# Mutations in a minibinder against a DUF2604 domain-containing protein

The target was a DUF2604 domain-containing protein from Hyphomicrobiales.

Target sequence: MKKPDKTSPEATAHATGSKNKVTLTIVVNGEPVSVEANLNAPLNTVITKALAESGNVGQPPENWELKDEAGNVLDASKKIGDLGLASGVKLFLSLKAGAAG

Starting binder sequence: SDALVERQSRILDALIERIPGLTLEELQNALKAVTDAHEAFAAVSKGTPKEKALESKFYHVLNKLMYYIDIREEEEARAAQ

Predicted complex (target, then binder):
């Protein structure tokens, strides 16, 4: 079905012009932030965006890791679209073990 | 090898200069190509200082590509209205 044209702010932010985007919820220090990710980019780019959005600038992105809700560490070098992330999934961003060294 | 790292670094430097002038299609193709190159590099990287510098350059280029893709998508969406 083709929807009638309208210019709602949500429609403009949601899918205007591209199907290569997904919005992820990234929890940093217990605080969720929304990150718009490009499915054709490596997952590591989400780390960079989430740190910027949350004001976490004390450690470089390579010292952080993303985990799913089950606690599995995701391979940040992989293309986001290849990870099979479900819509609405929360990911958890934390410093790697030993990063304080 | 150092020669491969230097070659990839020069390719990324040249792309950085071109990005502001690329069309949306060219930016999307560049994003896919850089992402593929990054994955191949990550598979063989040993984490030497030169390789870490190249890794950082990869992410700088990827972020710049995504920034300009967002700009071009807005431009095309406005032109289609």
């Amino acid at each position: 079905m083709k929807k009638p044209d309208k210019t709602s702010p949500e429609a403009t932010a949601h899918a205007t012009g591209s199907k290569n985007k997904v919005t992820l919820t990234i929890v940093v220090n217990g605080e969720p932030v929304s990150v718009e990710a490009n499915l054709n980019a490596p997952l590591n780019t989400v780390i960079t965006k989430a740190l910027a959005e949350s004001g976490n600038v004390g450690q470089p992105p390579e010292n952080w890791e993303l985990k799913d809700e089950a606690g599995n560490v995701l391979d940040a070098s992989k293309k986001i679209g290849d990870l099979g992330l479900a819509s609405g999934v929360k990911l958890f961003l934390s410093l790697k073990a030993g990063a304080a060294g | 090898s150092d020669a491969l790292v230097e070659r990839q670094s020069r390719i990324l430097d040249a792309l950085i200069e071109r990005i502001p002038g690329l069309t949306l299609e060219e930016l999307q193709n560049a994003l896919k190509a850089v992402t593929d190159a990054h994955e191949a590099f990550a598979a063989v990287s040993k984490g030497t200082p030169k390789e870490k510098a190249l890794e950082s350059k990869f992410y700088h280029v990827l972020n710049k590509l995504m920034y300009y893709i967002d700009i071009r998508e807005e431009e095309e969406a406005r032109a289609a209205q």

None of these binders was made or assayed, and all structures and binding effects are predictions.

## Tyrosine in place of Glu73

The first candidate mutated Glu73 in the binder's third helix, which formed a salt bridge with target Lys21 and a hydrogen bond to Ser18. The predicted loss was large. The model could not place this binder reliably, perhaps because a neutral ring cannot replace the charge pair.

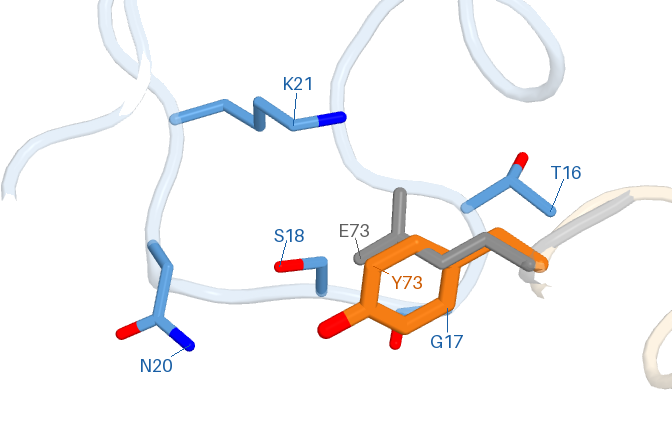
Tyrosine (orange) in place of Glu73 (gray), overlaid on the earlier pose near target Ser18 and Lys21 (blue). In every panel, a dashed line is a polar contact in that particular model; a bond that most other predictions lack is treated as absent in the text.

## Isoleucine in place of Leu31

Leu31, in the binder's second helix, rested against target Asn38 and Asn40. With isoleucine there, the design was far less likely to bind, by the model. No dependable arrangement emerged, and since the two residues are isomers, side-chain shape probably mattered.

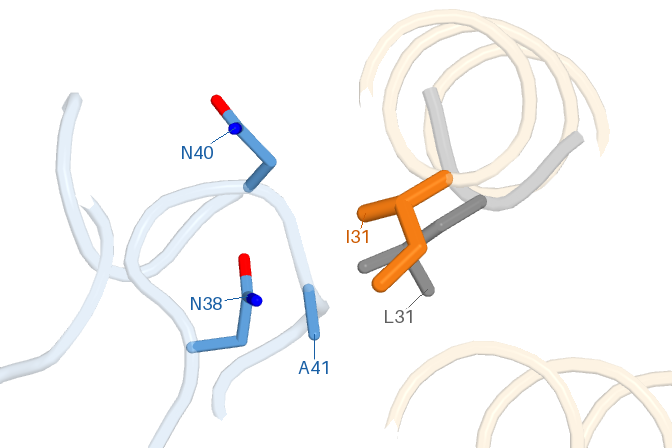
Isoleucine in place of Leu31, beside target Asn38, Asn40 and Ala41.

## Glutamine in place of Met66

The binder's Met66 lay against target Asn38 and Thr45 from the third helix. Glutamine brought a large predicted loss. The binding geometry was uncertain, but a polar amide may substitute poorly for methionine's nonpolar packing.

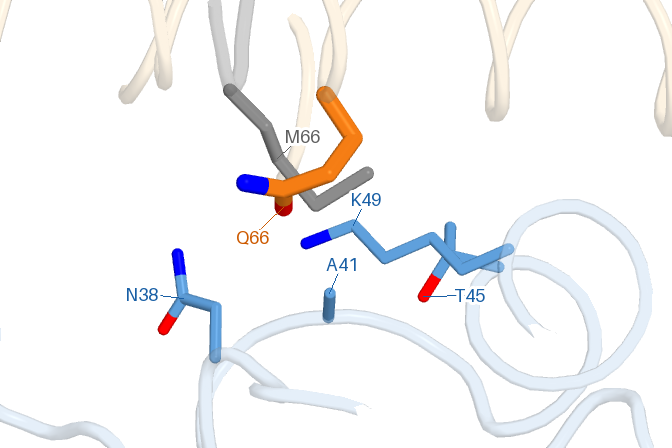
Glutamine in place of Met66, near target Asn38 and Thr45.

## Valine in place of Leu31

This candidate shortened the binder leucine that touched target Asn38 and Asn40. By the model, binding became less likely. The complex was not confidently defined, and valine may have lacked the necessary reach.

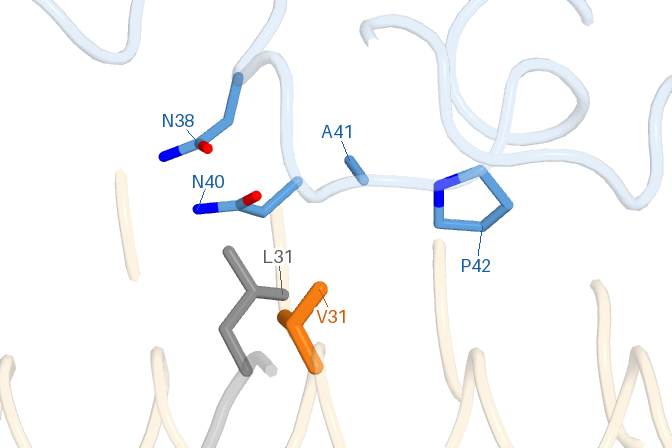
Valine in place of Leu31, with target Asn38, Asn40 and Pro42.

## Glutamate in place of His38

From the second helix, binder His38 contacted target Pro42 and Ser77. A large predicted loss followed its mutation to glutamate. The model settled on no clear placement, plausibly because a carboxylate suits proline's nonpolar surface less well than a ring does.

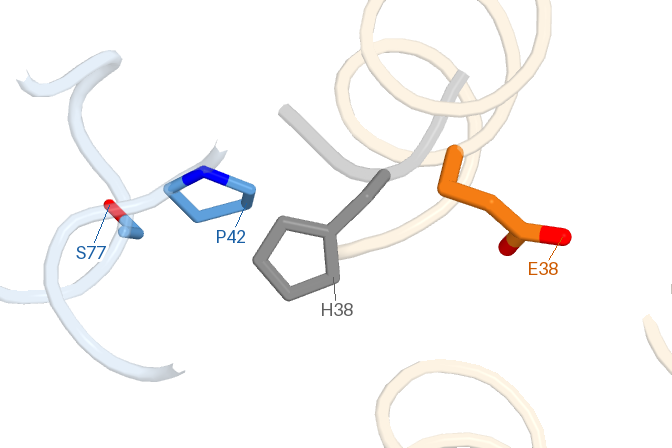
Glutamate in place of His38, overlaid on the earlier pose beside target Pro42 and Ser77.

## Asparagine in place of Thr35

Binder Thr35, also in the second helix, hydrogen-bonded to the backbone of target Asn40 and nestled against Asn40, Ala41 and Pro42. Asparagine made binding much less likely in the model. No trustworthy complex resulted; the longer amide may not fit so near the target's backbone.

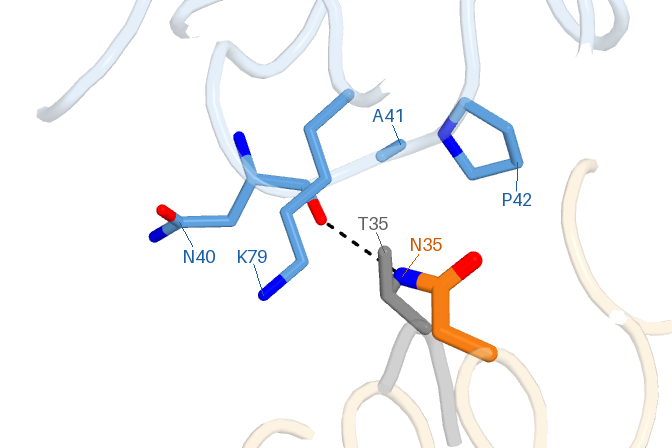
Asparagine in place of Thr35, near target Asn40, Ala41 and Pro42.

## Arginine in place of Glu39

This mutation reversed the charge of Glu39, a second-helix binder residue salt-bridged to target Lys78. The outcome was a predicted loss. The binder's position was uncertain, although exchanging attraction for repulsion offers a likely explanation.

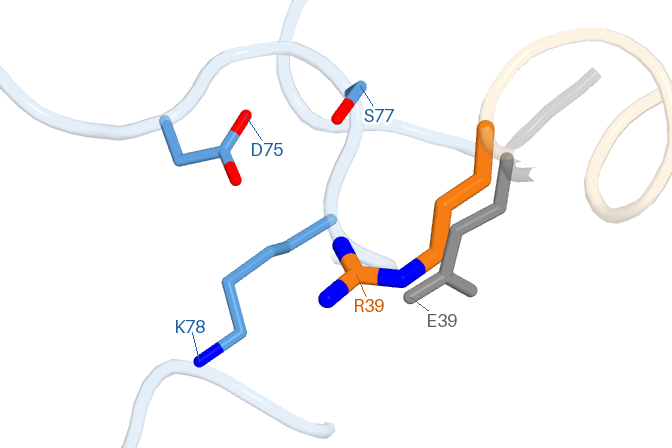
Arginine in place of Glu39, with target Asp75, Ser77 and Lys78.

## Glutamate in place of Met66

Glutamate introduced a charge where binder Met66 had met target Asn38 and Thr45. The model rated this candidate less likely to bind and gave it no reliable orientation. As with glutamine, the loss of nonpolar packing may have been responsible.

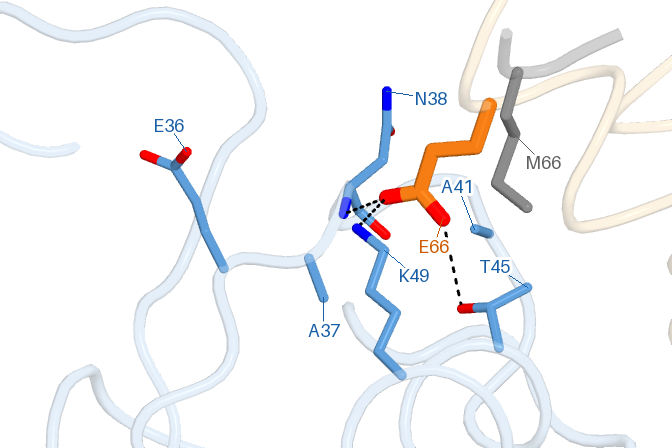
Glutamate in place of Met66, near target Asn38, Thr45 and Lys49.

## Lysine in place of Leu31

A long, charged side chain replaced the binder leucine lying against target Asn38 and Asn40. Predicted binding fell sharply. New contacts could not be assigned with confidence, but together with isoleucine and valine, the result suggested a site fitted to leucine's shape and nonpolar character.

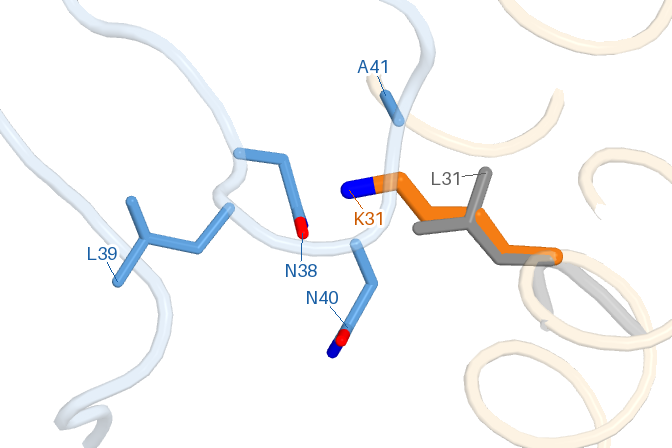
Lysine in place of Leu31, overlaid on the earlier pose near target Asn38 and Asn40.

## Arginine in place of Lys32

In the starting binder, still the best design so far, Lys32 of the second helix touched target Asn40. Arginine produced a large predicted gain and was carried forward.

Arg32 kept that contact and added a hydrogen bond to target Asn40, despite lying near the like charge of target Lys79. Binder Gln28 also gained packing against target Asn20 and hydrogen bonds to Asn38 and Asn40. Arginine's broad guanidinium group, a versatile hydrogen-bond donor, may have helped seat the helix against these asparagines.

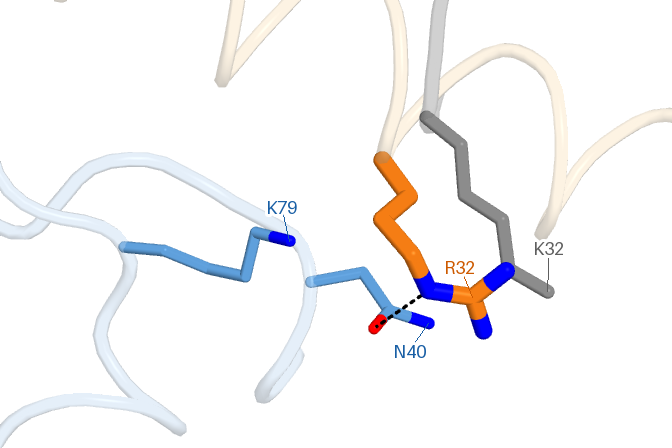
Arginine in place of Lys32, beside target Asn40 and Lys79.

## Phenylalanine in place of Ala42

Ala42, in the binder's second helix, only grazed target Ser77. Enlarging it to phenylalanine gave a predicted loss relative to the Arg32 design.

The ring lay against Ser77, and binder His38 and Met66 gained contacts with target Pro42 and Asn38, respectively. However, binder Gln28 lost its hydrogen bond to target Asn38, and binder Asp36 its salt bridge with target Lys79. The added bulk apparently traded away polar interactions worth more than the new packing.

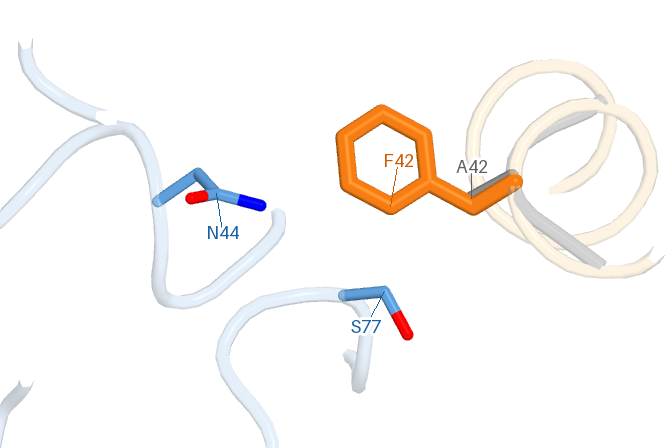
Phenylalanine in place of Ala42 near target Asn44 and Ser77, with the earlier binder overlaid on the new pose.

## Serine in place of Thr35

In the best design so far, Thr35 hydrogen-bonded to the backbone of target Asn40 and touched Ala41, Pro42 and Lys79. The serine candidate was more likely to bind, by the model, and the mutation was kept alongside Arg32. Ser35 preserved these interactions except the Ala41 contact. Dropping the methyl group may have let the hydroxyl sit more comfortably against the target loop.

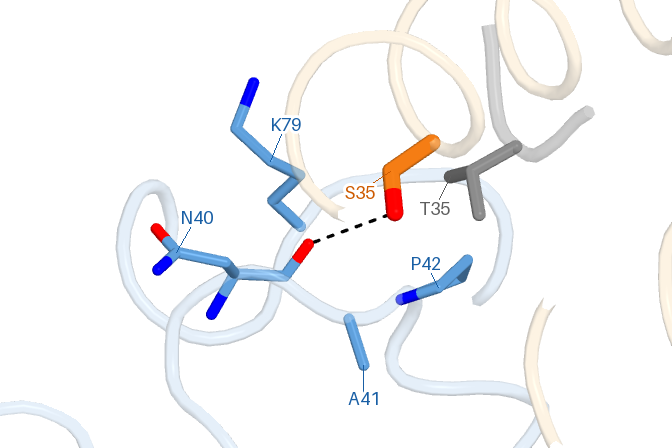
Serine in place of Thr35, with target Asn40, Ala41, Pro42 and Lys79.

## Methionine in place of Gln28

The binder's second-helix Gln28 leaned on target Asn20 and hydrogen-bonded to Asn38 and Asn40. Methionine caused a large predicted loss. It merely brushed Asn20 and made neither hydrogen bond, which suggested that this patch rewards an amide over a nonpolar chain of similar length.

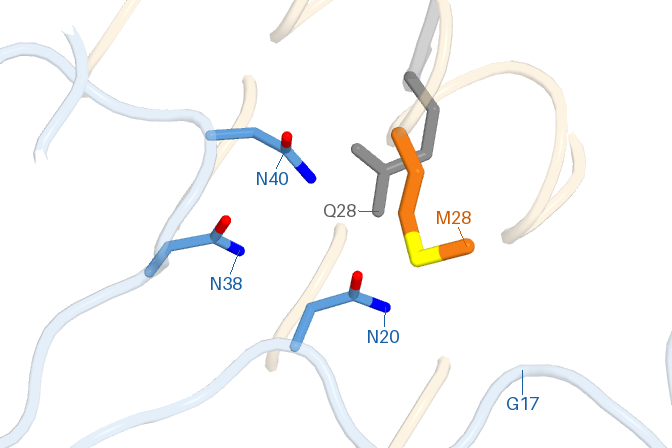
Methionine in place of Gln28, near target Asn20, Asn38 and Asn40.

## Tyrosine in place of Arg32

Binder Arg32 rested on target Asn40 in the best design so far. Tyrosine lowered the modelled likelihood of binding. Its ring touched both Asn40 and Lys79 of the target, so the contacts alone did not explain the loss.

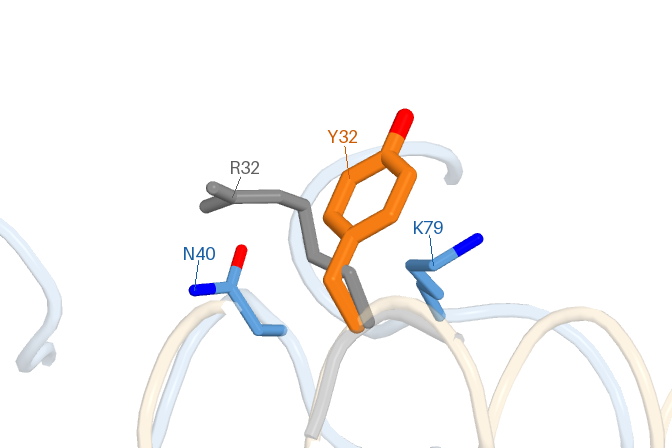
Tyrosine in place of Arg32, beside target Asn40 and Lys79.

## Phenylalanine in place of Glu39

Binder Glu39 lay along target Lys78 and formed a salt bridge with it, though close to the negative charge of target Asp82. With phenylalanine, the predicted loss was large. The model found no convincing placement. As with arginine, removal of the charge pair was the probable cause.

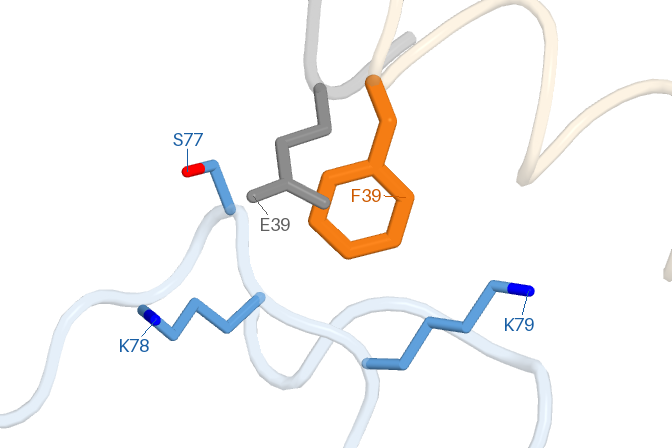
Phenylalanine in place of Glu39, with target Ser77, Lys78 and Lys79.

## Glutamine in place of Tyr59

Tyr59, in the binder's third helix, hydrogen-bonded to target Asn44 and pressed against Asn44 and Thr45. Glutamine yielded a predicted gain, joining Arg32 and Ser35 in the best design so far.

Gln59 retained the hydrogen bond without the ring's packing. Meanwhile, binder His38 gained contact with target Pro42, and binder Leu62 with target Thr45. The slimmer side chain may have allowed its neighbours to settle closer.

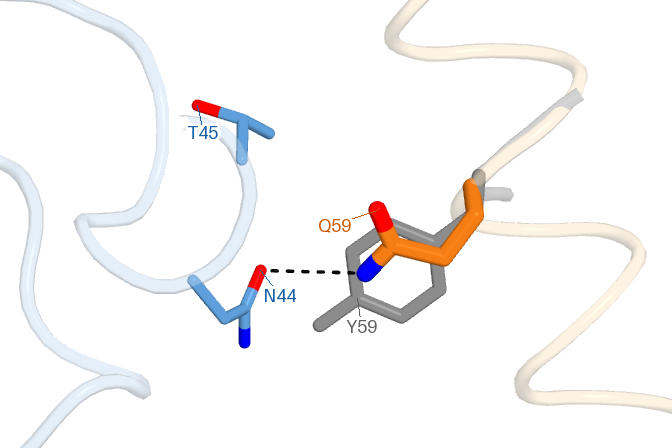
Glutamine in place of Tyr59, near target Asn44 and Thr45.

## Phenylalanine in place of His38

This candidate exchanged one ring for another where binder His38 met target Pro42 and Ser77. It was about as likely to bind, by the model, and histidine was retained. Phe38 kept both contacts and also reached target Asn44. Set beside the glutamate result, this suggested that a flat ring mattered more than histidine's polarity.

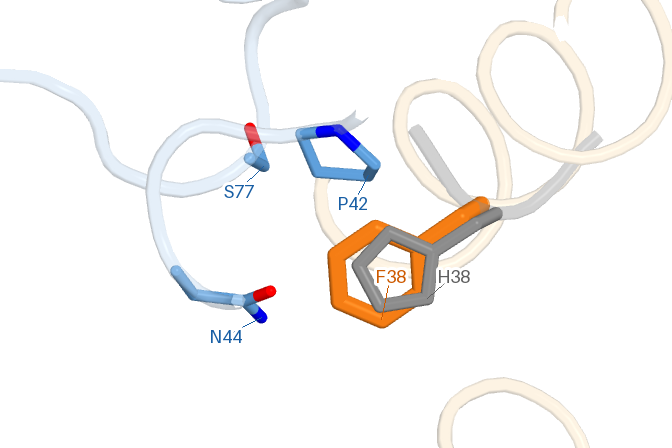
Phenylalanine in place of His38, with target Pro42, Asn44 and Ser77.

## Isoleucine in place of Glu73

Binder Glu73 still formed its salt bridge with target Lys21. Isoleucine left the design far less likely to bind, by the model. As with tyrosine, no reliable complex emerged, again pointing to a need for negative charge here.

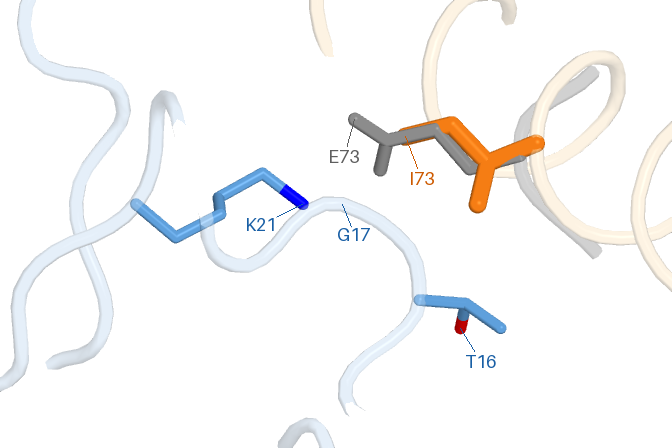
Isoleucine in place of Glu73, overlaid on the earlier pose near target Thr16, Gly17 and Lys21.

## Glutamate in place of Arg32

This mutation reversed the charge of binder Arg32, which lay against target Asn40. A predicted loss resulted. Glu32 formed a salt bridge with target Lys79, and binder Met66 gained contact with target Asn38. Yet position 32 no longer touched Asn40, binder Gln28 lost its hold on target Asn20 and Asn40, and binder Leu31 parted from target Ala41. The new charge pair seemingly could not compensate.

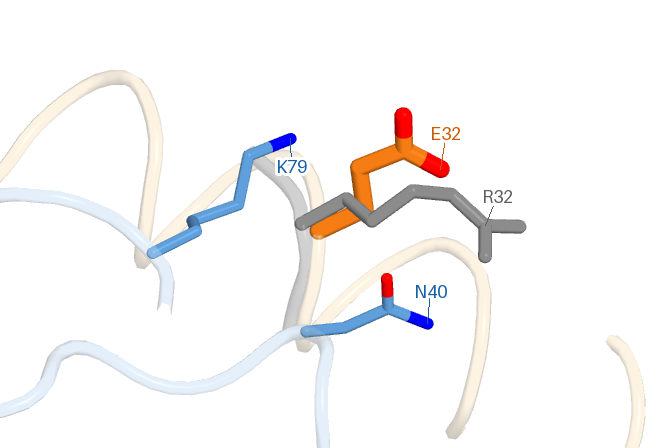
Glutamate in place of Arg32, beside target Asn40 and Lys79.

## The design with Arg32, Ser35 and Gln59

The best design overall carried arginine in place of Lys32, serine in place of Thr35 and glutamine in place of Tyr59. By the model, it was far more likely to bind than the starting design, and its interface was predicted with confidence.

Final binder sequence: SDALVERQSRILDALIERIPGLTLEELQNALRAVSDAHEAFAAVSKGTPKEKALESKFQHVLNKLMYYIDIREEEEARAAQ

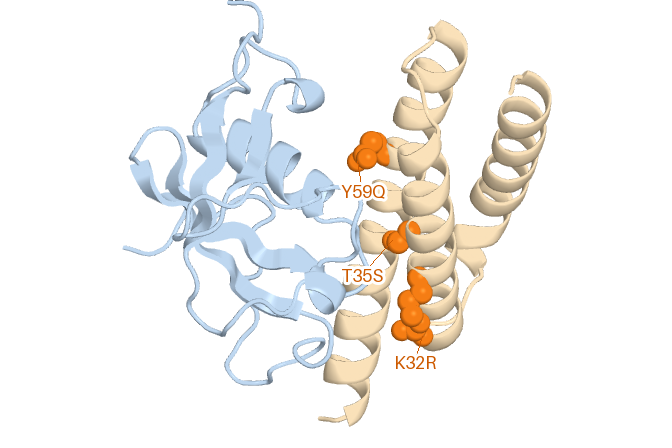
The final complex, with the target pale blue, the binder pale orange and the mutated side chains as orange spheres.

## What the target wants from a binder

The predictions favored a second helix closely fitted to the target loop around Asn40. On the binder, this meant an amide at position 28, leucine at 31, arginine at 32 and a small hydroxyl side chain at 35. A ring at 38, either histidine or phenylalanine, suited target Pro42 and Ser77. In the binder's third helix, glutamine at 59 hydrogen-bonded to target Asn44, while nonpolar Leu62 and Met66 covered target Thr45.

Acidic binder residues met the target's lysines: Asp36 paired with Lys79, Glu39 with Lys78, and Asp70 and Glu73 with Lys21. Binder Asp36, Leu62 and Asp70 were never mutated, so their roles rested on modelled contacts alone.

The predictions disfavored removing the acids at binder positions 39 and 73, reshaping Leu31, making 66 polar, or adding bulk at 35 or 42. A new contact, even a salt bridge, brought no predicted gain when it came at the expense of Gln28's hydrogen bonding to the target's asparagines.